Target, the transcriptional regulatory protein NatR of Bacillus subtilis: MVKVGLVDDYRVDLEKLEAIVSRMQDVEIVFSTDSAKEAYRRVKNGDIDLLLADIEMPHMSGYELADLIKSHSLDVDVIFVTGHGGYAVHAFDLNVHDYIMKPYYADRLAASFDRYLKKKTETSLNGRILIKQKSEMHVLQKKDIIFAERTGRSTTIVTTAEEVQTYQTLNDIKGDLPEKDFLRSHRSFIINIHYIKHFSAYTKHSFTVSFEGTSKKAMITKQQLDYFQNYYF

Starting design, a 72-residue minibinder: PRKGSPAYRYYEREFNRYDREEEYYWDRAMEVAGEIWRLGEVPDELYRQWRYYRQQVRYYEALMRRADRLMD

Backbone model:
């Protein structure tokens, strides 16, 4: 059962979404609202899996809503359903599930849900990730990744067996990793929560992170540590 | 430009400067996002602060990408 939230400030378009989504099997509409700020509140307080959002809304755009939700490392995917094609590149930067142009037929939305459902049932640490390097691609098991660190123009991925260098950004790499298992702990780090051993005070605003499987350490901000404690425990 | 050349070093310094600015604004954005999370709602003042910091993050990320291209 996929729990879905719908947000669009234009009632006619929202009603169309409601009608199409309500006919889908294994889908429950948890909320339907014309307010981005109300949608945020419902996402925080509701247990939703998927948000369908228009981009152009008053007071807070759907892009900003998605950006804010993703800053909390929630396991919530986003589909933009919008009349404006100029946001497709920006949607890519947020790693949203899909970008659907208005006007659309029901089968376009149904196809997007089918891909989501297949991805959702197949999402796990048991998958592999391709890491792009200058003259080759390196294949890693997601479950073996302990953390990634950005230093200048380079990203180092530390696994249980090896270290791999890449030019890919942490945002690029995070987009291919399960949200529930990997935390953007610091501007320069992504950590696998299953390998965390200790947090040690470093500054008043940050902690070092130690791991099972490596002597190398990462960093977590106080803010992200507070999220981790409240969300994963 | 060639690695180590004056042009390369110039863009490398700019990249590093943008990197520090992006870090500052990233931290500020996350602090405000944390406050929004604790409140469970999005007050206009916190939204404006968060939006500003996020815009700065994206601005400096774009500058870093440009500097990176120019070093190549």
């Amino acid at each position: 059962m996929v729990k879905v939230g719908l947000v669009d400030d234009y009632r006619v378009d929202l009603e169309k979404l409601e009608a199409i989504v309500s006919r889908m099997q294994d889908v429950e509409i948890v909320f339907s609202t014309d307010s981005a700020k109300e949608a945020y509140r419902r996402v925080k307080n509701g247990d939703i899996d998927l948000l369908l959002a228009d981009i152009e809304m008053p007071h807070m755009s759907g892009y900003e809503l998605a950006d804010l939700i993703k800053s909390h490392s929630l396991d919530v995917d986003v589909i933009f359903v919008t009349g404006h094609g100029g946001y497709a590149v920006h949607a890519f930067d947020l790693n949203v599930h899909d970008y659907i142009m208005k006007p659309y037929y029901a089968d376009r939305l149904a196809a997007s849900f089918d891909r989501y459902l297949k991805k959702k049932t197949e999402t796990s640490l048991n998958g592999r990730i391709l890491i792009k390097q200058k003259s080759e691609m390196h294949v890693l098991q997601k479950k073996d990744i302990i953390f990634a660190e950005r230093t200048g123009r380079s990203t180092t991925i530390v696994t249980t067996a090896e270290e791999v260098q890449t030019y890919q950004t942490l945002n690029d790499i995070k987009g291919d990793l399960p949200e529930k298992d990997f935390l953007r702990s610091h501007r320069s780090f992504i950590i696998n929560i299953h390998y965390i051993k200790h947090f040690s005070a470093y500054t008043k605003h940050s902690f070092t992170v130690s791991f099972e499987g490596t002597s190398k350490k990462a960093m977590i901000t106080k803010q992200q540590l507070d999220y981790f404690q409240n969300y994963y425990f | 430009p060639r690695k180590g050349s004056p042009a390369y070093r110039y863009y490398e310094r700019e990249f590093n400067r943008y990197d520090r600015e992006e870090e500052y604004y990233w931290d500020r954005a996350m602090e405000v996002a944390g406050e929004i999370w604790r409140l469970g709602e999005v007050p206009d003042e916190l939204y404006r602060q968060w939006r500003y910091y996020r815009q700065q993050v994206r601005y400096y990320e774009a500058l870093m990408r440009r500097a990176d291209r120019l070093m190549d």

The binder's two helices cover a site where NatR offers nonpolar surface at Y40, M60, L68, L74 and Y227. Around it lie the target's acidic E64 and D67 and its basic K37, K44, R153 and R187. All structures and outcomes here are computed predictions, with none measured in a laboratory. Each mutant is built on the running best, initially the starting design, and compared with it.

The first mutant combines E22Q, W37V, E41Y and R54Y. Binder E22 and R54 form salt bridges with target R187 and D67, W37 lies against target K44, H72, L74 and Y227, and E41 grazes target Y40. Predicted binding is greatly reduced, and the binder cannot be placed reliably. Losing a large ring and two charge pairs is a plausible cause, though their effects cannot be separated.

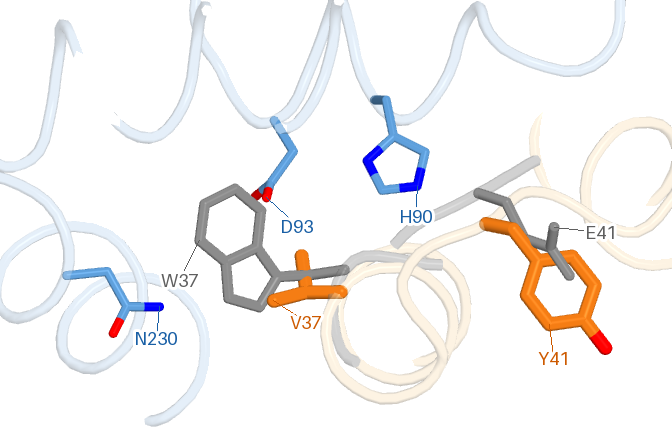
W37V and E41Y with target H90, D93 and N230, the old binder overlaid on the new pose; old side chains are gray, new ones orange and target residues blue. Throughout, dashed lines are the polar contacts of just the one model drawn; the text counts only contacts that most of the models share.

W37Y changes only the tryptophan lying against target K44, H72, L74 and Y227. Predicted binding is reduced. Tyrosine keeps the other partners but misses L74, and binder Y8 and F15 lose hold of the target's G152–R153 loop. The larger indole probably fills this patch better.

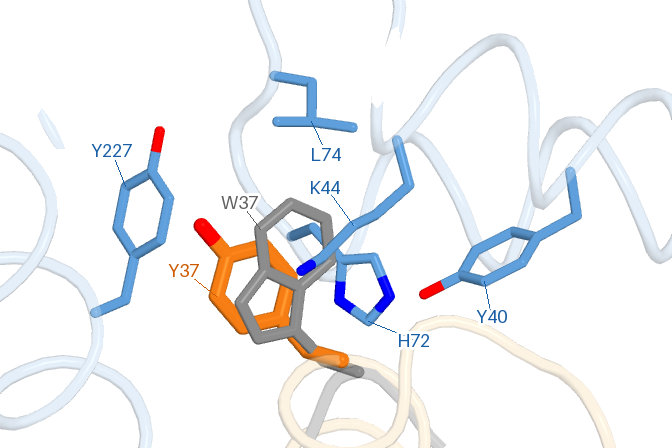
W37Y with target Y40, K44, H72, L74 and Y227.

A33Q replaces an alanine that has a backbone hydrogen bond with target Y227. The result is a large reduction in predicted binding, with no dependable pose. There may be too little room here for glutamine.

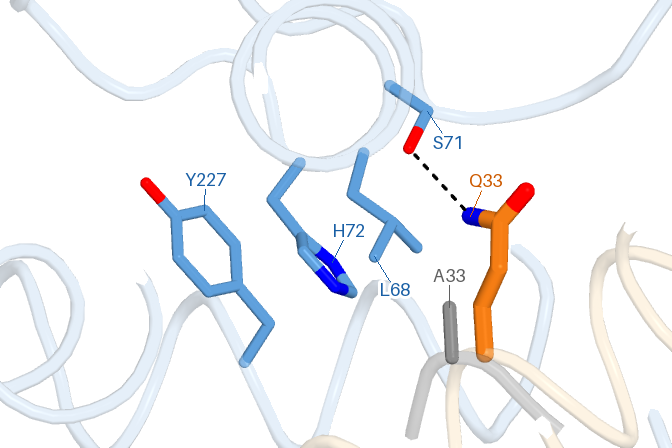
A33Q with target L68, S71, H72 and Y227.

G34I alters the neighboring glycine, which also has a backbone hydrogen bond with target Y227. Predicted binding is reduced. Isoleucine meets target Q223, but the Y227 bond disappears, suggesting that the branched side chain hinders close approach.

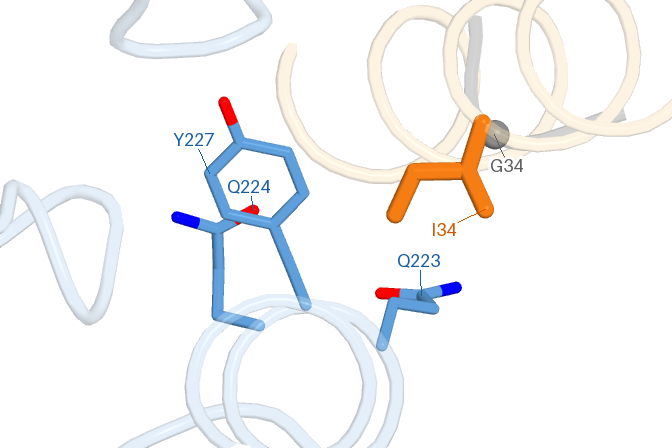
G34I with target Q223, Q224 and Y227.

E23D, W26Y and W50F come together. Binder E23 touches target R187, W26 touches target H186 and R187, and W50 covers target E64, D67 and L68. Predicted binding is sharply reduced. No reliable pose emerges, so contacts cannot show which replacement is responsible.

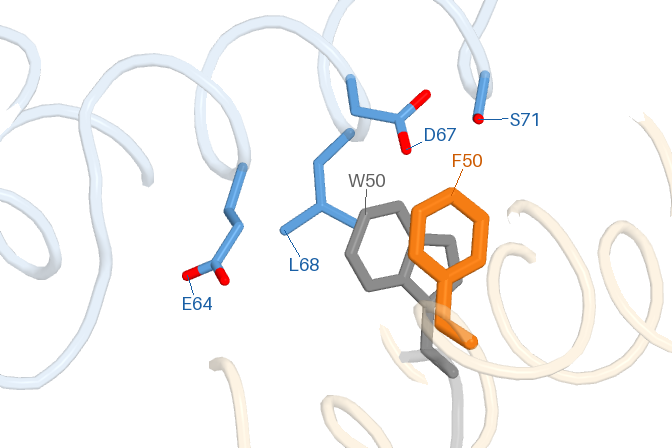
W50F with target E64, D67, L68 and S71.

M30E replaces a methionine resting on target S71. Predicted binding is improved, and this mutant becomes the running best. The glutamate hydrogen-bonds to target T221 and lies against Q223, while binder R38 gains a bond to Q223. A polar side chain seems to suit this polar patch, even though binder Y47 and R51 lose polar contacts with target E64.

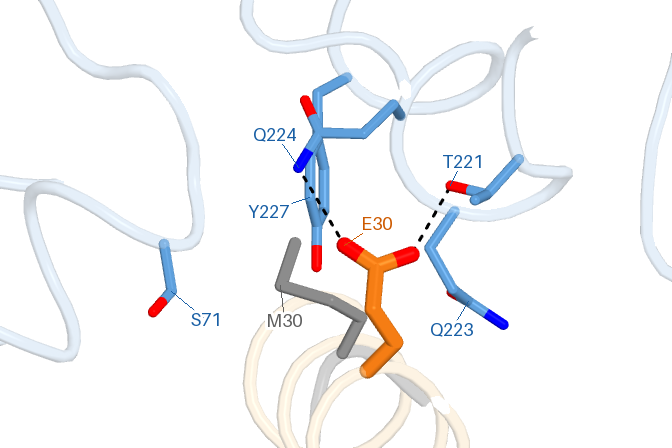
M30E with target S71, T221, Q223, Q224 and Y227.

The next mutant carries E23D, E30D and D68S. Binder E23 touches target R187, E30 bonds to target T221, and D68 pairs with target R153. Predicted binding is reduced. Both aspartates keep their partners and add polar contacts, but serine offers R153 a hydrogen bond in place of a salt bridge, and binder Y8 and G34 lose their hydrogen bonds. These losses may outweigh the gains.

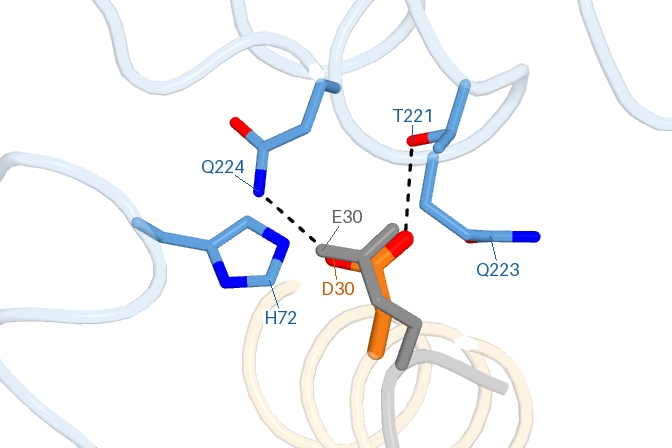
E30D with target H72, T221, Q223 and Q224.

W50Y exchanges the ring covering target E64, D67 and L68. Predicted binding is greatly reduced, leaving the binder's position uncertain. In this sequence, the broad tryptophan surface appears important for seating the second helix.

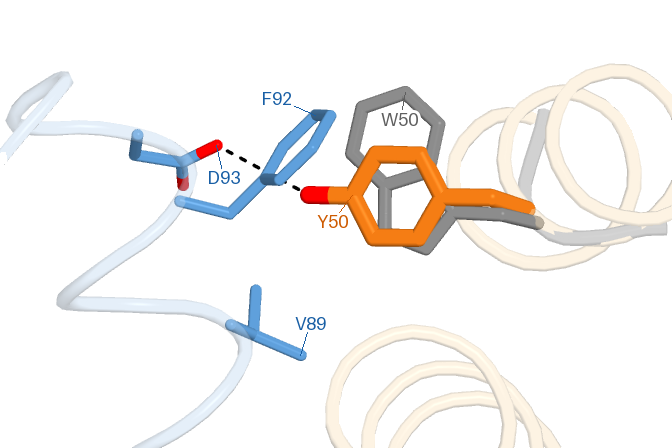
W50Y with target V89, F92 and D93, the old binder overlaid on the new pose.

G34K, W37I and P43Q are made together. Binder G34 bonds to target Y227, W37 fills the patch around target H72 and L74, and P43 only brushes target K37. A large reduction in predicted binding follows, without a trustworthy pose. Crowding at position 34 and loss of the ring at 37 would both fit the earlier single replacements.

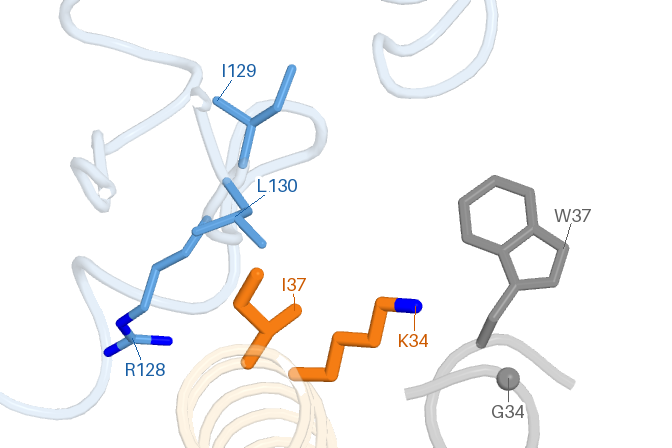
W37I and G34K with target R128, I129 and L130, the old binder overlaid on the new pose.

W26Y alone changes the ring lying on target R187. Predicted binding is essentially unchanged, and the running best stays. Tyrosine makes the same contact, so either aromatic face seems adequate against this arginine.

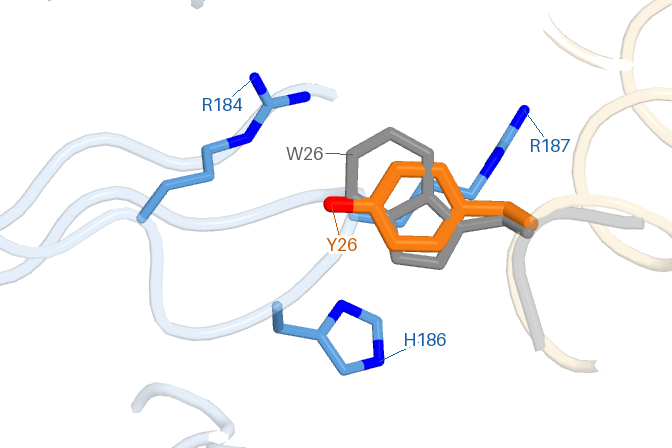
W26Y with target R184, H186 and R187.

Another mutant combines E14D, W26Y, Y47L and W50Y. Binder E14 has no lasting partner, W26 touches target R187, Y47 touches target H59, M60 and E64, and W50 covers target E64, D67 and L68. Predicted binding is improved, and all four replacements are carried forward. Binder L47 sits on target M60 and E64, Y50 hydrogen-bonds to the backbone of target D67, and R51 regains its salt bridge with target E64. Since W50Y alone fares so badly, its effect depends on context. The smaller leucine one turn away may let the tyrosine settle, but no mutant isolates that pair.

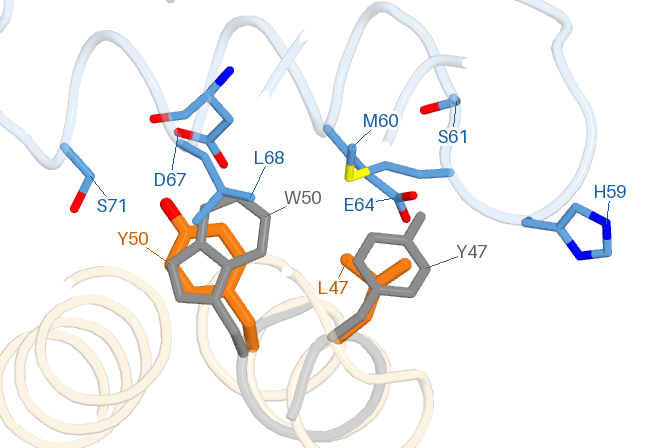
W50Y and Y47L with target H59, M60, E64, D67 and L68.

P1A, N16R and R38E alter two residues without steady target contacts and an arginine that skims target D226. Predicted binding is about the same, and none is kept. The new side chains find no stable partners, which probably explains the indifference.

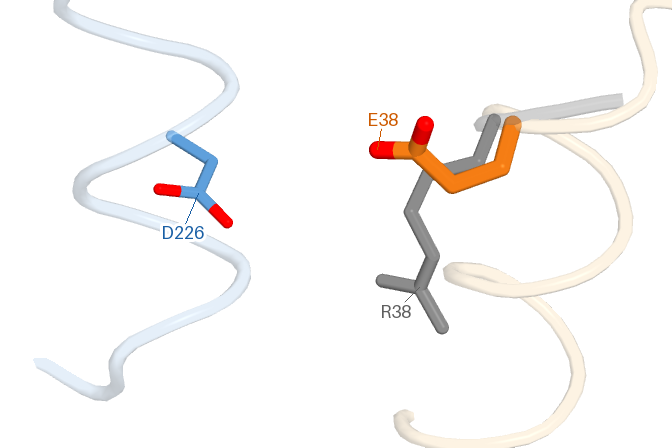
R38E with target D226.

L47W, R51Y and R58M all fall in the second helix. Binder L47 touches target M60 and E64, while R51 and R58 pair with target E64 and D67. Predicted binding is strongly reduced. All three new residues still touch NatR, but both salt bridges vanish. Neutral bulk is probably a poor substitute for positive charge here, although the tryptophan may also contribute.

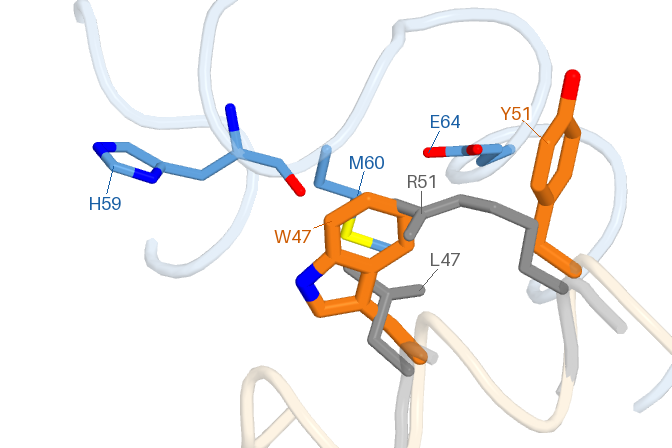
L47W and R51Y with target H59, M60 and E64.

Y10R, E35R and E61Q replace residues with no persistent target contact. Predicted binding is slightly improved, making this the running best. The new residues do not engage NatR either, so contacts leave the small gain unexplained.

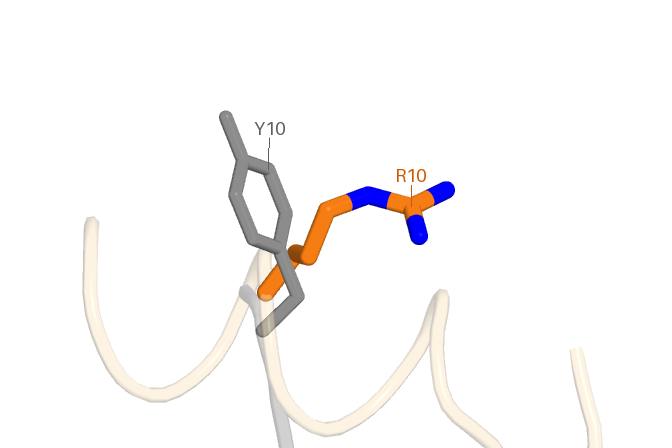
Y10R, with no target residue near enough to draw.

Y50W restores tryptophan where tyrosine hydrogen-bonds to target D67 and touches L68. Predicted binding is effectively unchanged, so tyrosine stays. Tryptophan loses the hydrogen bonds but spreads across target D67, L68 and S71, apparently an even trade in this background.

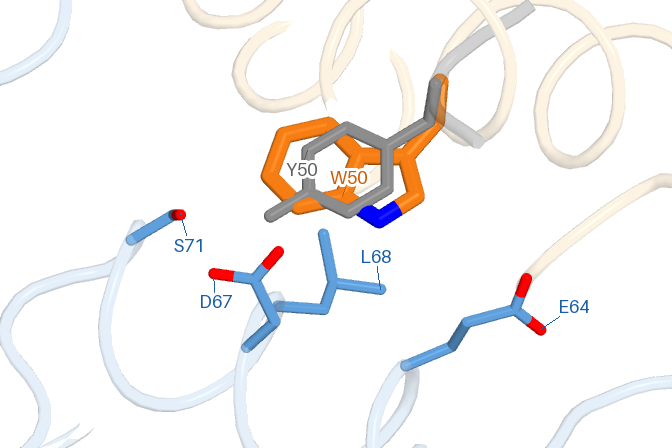
Y50W with target E64, D67, L68 and S71.

E30Y replaces the glutamate that engages target T221 and Q223. Predicted binding is greatly reduced. Tyrosine reaches target S71, H72, Q223 and Q224 but leaves T221, and binder Y8 and F15 lose the target's G152–R153 loop. The bulky ring may shift the helix, gaining local contacts at the expense of distant ones.

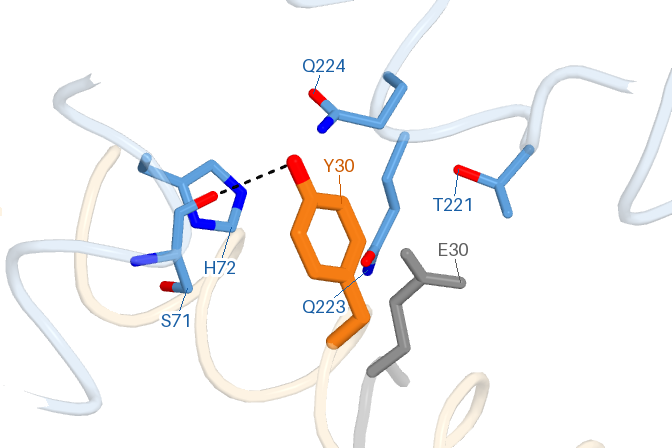
E30Y with target S71, H72, T221, Q223 and Q224.

V42E changes the loop valine nestled against target Y40, M60 and L68. The reduction in predicted binding is large. Glutamate stays near Y40 and M60 but loses L68 and the backbone bond with target K37. Placing a charge on this nonpolar patch is probably costly.

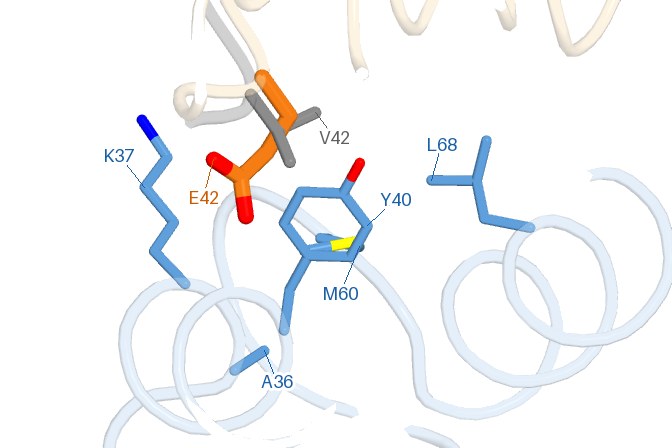
V42E with target A36, K37, Y40, M60 and L68.

The best design overall carries Y10R, E14D, W26Y, M30E, E35R, Y47L, W50Y and E61Q, and its predicted binding is greatly improved over the start, with a confidently modelled interface.

Its sequence is: PRKGSPAYRRYERDFNRYDREEEYYYDRAEEVAGRIWRLGEVPDELLRQYRYYRQQVRYYQALMRRADRLMD

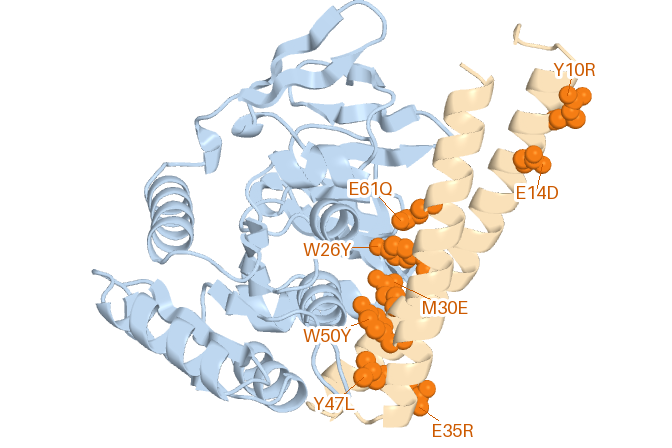
The final complex, with the target pale blue, the binder pale orange and side chains that differ from the start as orange spheres.

Against NatR, the predictions favor a binder with tryptophan at 37 for the patch around target H72, L74 and Y227, and a compact nonpolar residue at 42 for target Y40, M60 and L68. They favor small residues at binder positions 33 and 34, and glutamate at 30 facing target T221. Either tyrosine or tryptophan serves at 26 and 50, although tyrosine at 50 is supported only alongside binder D14, Y26 and L47.

The favored designs also match the surrounding charges: binder R51, R54 and R58 face target E64 and D67, while binder D19, E22, D44, D68 and D72 face target R187, K37 and R153. None of these pairs is tested alone. The predictions argue against bulk at 33 or 34, tyrosine at 30, a smaller residue at 37, an acid at 42, and combinations that strip away these salt bridges.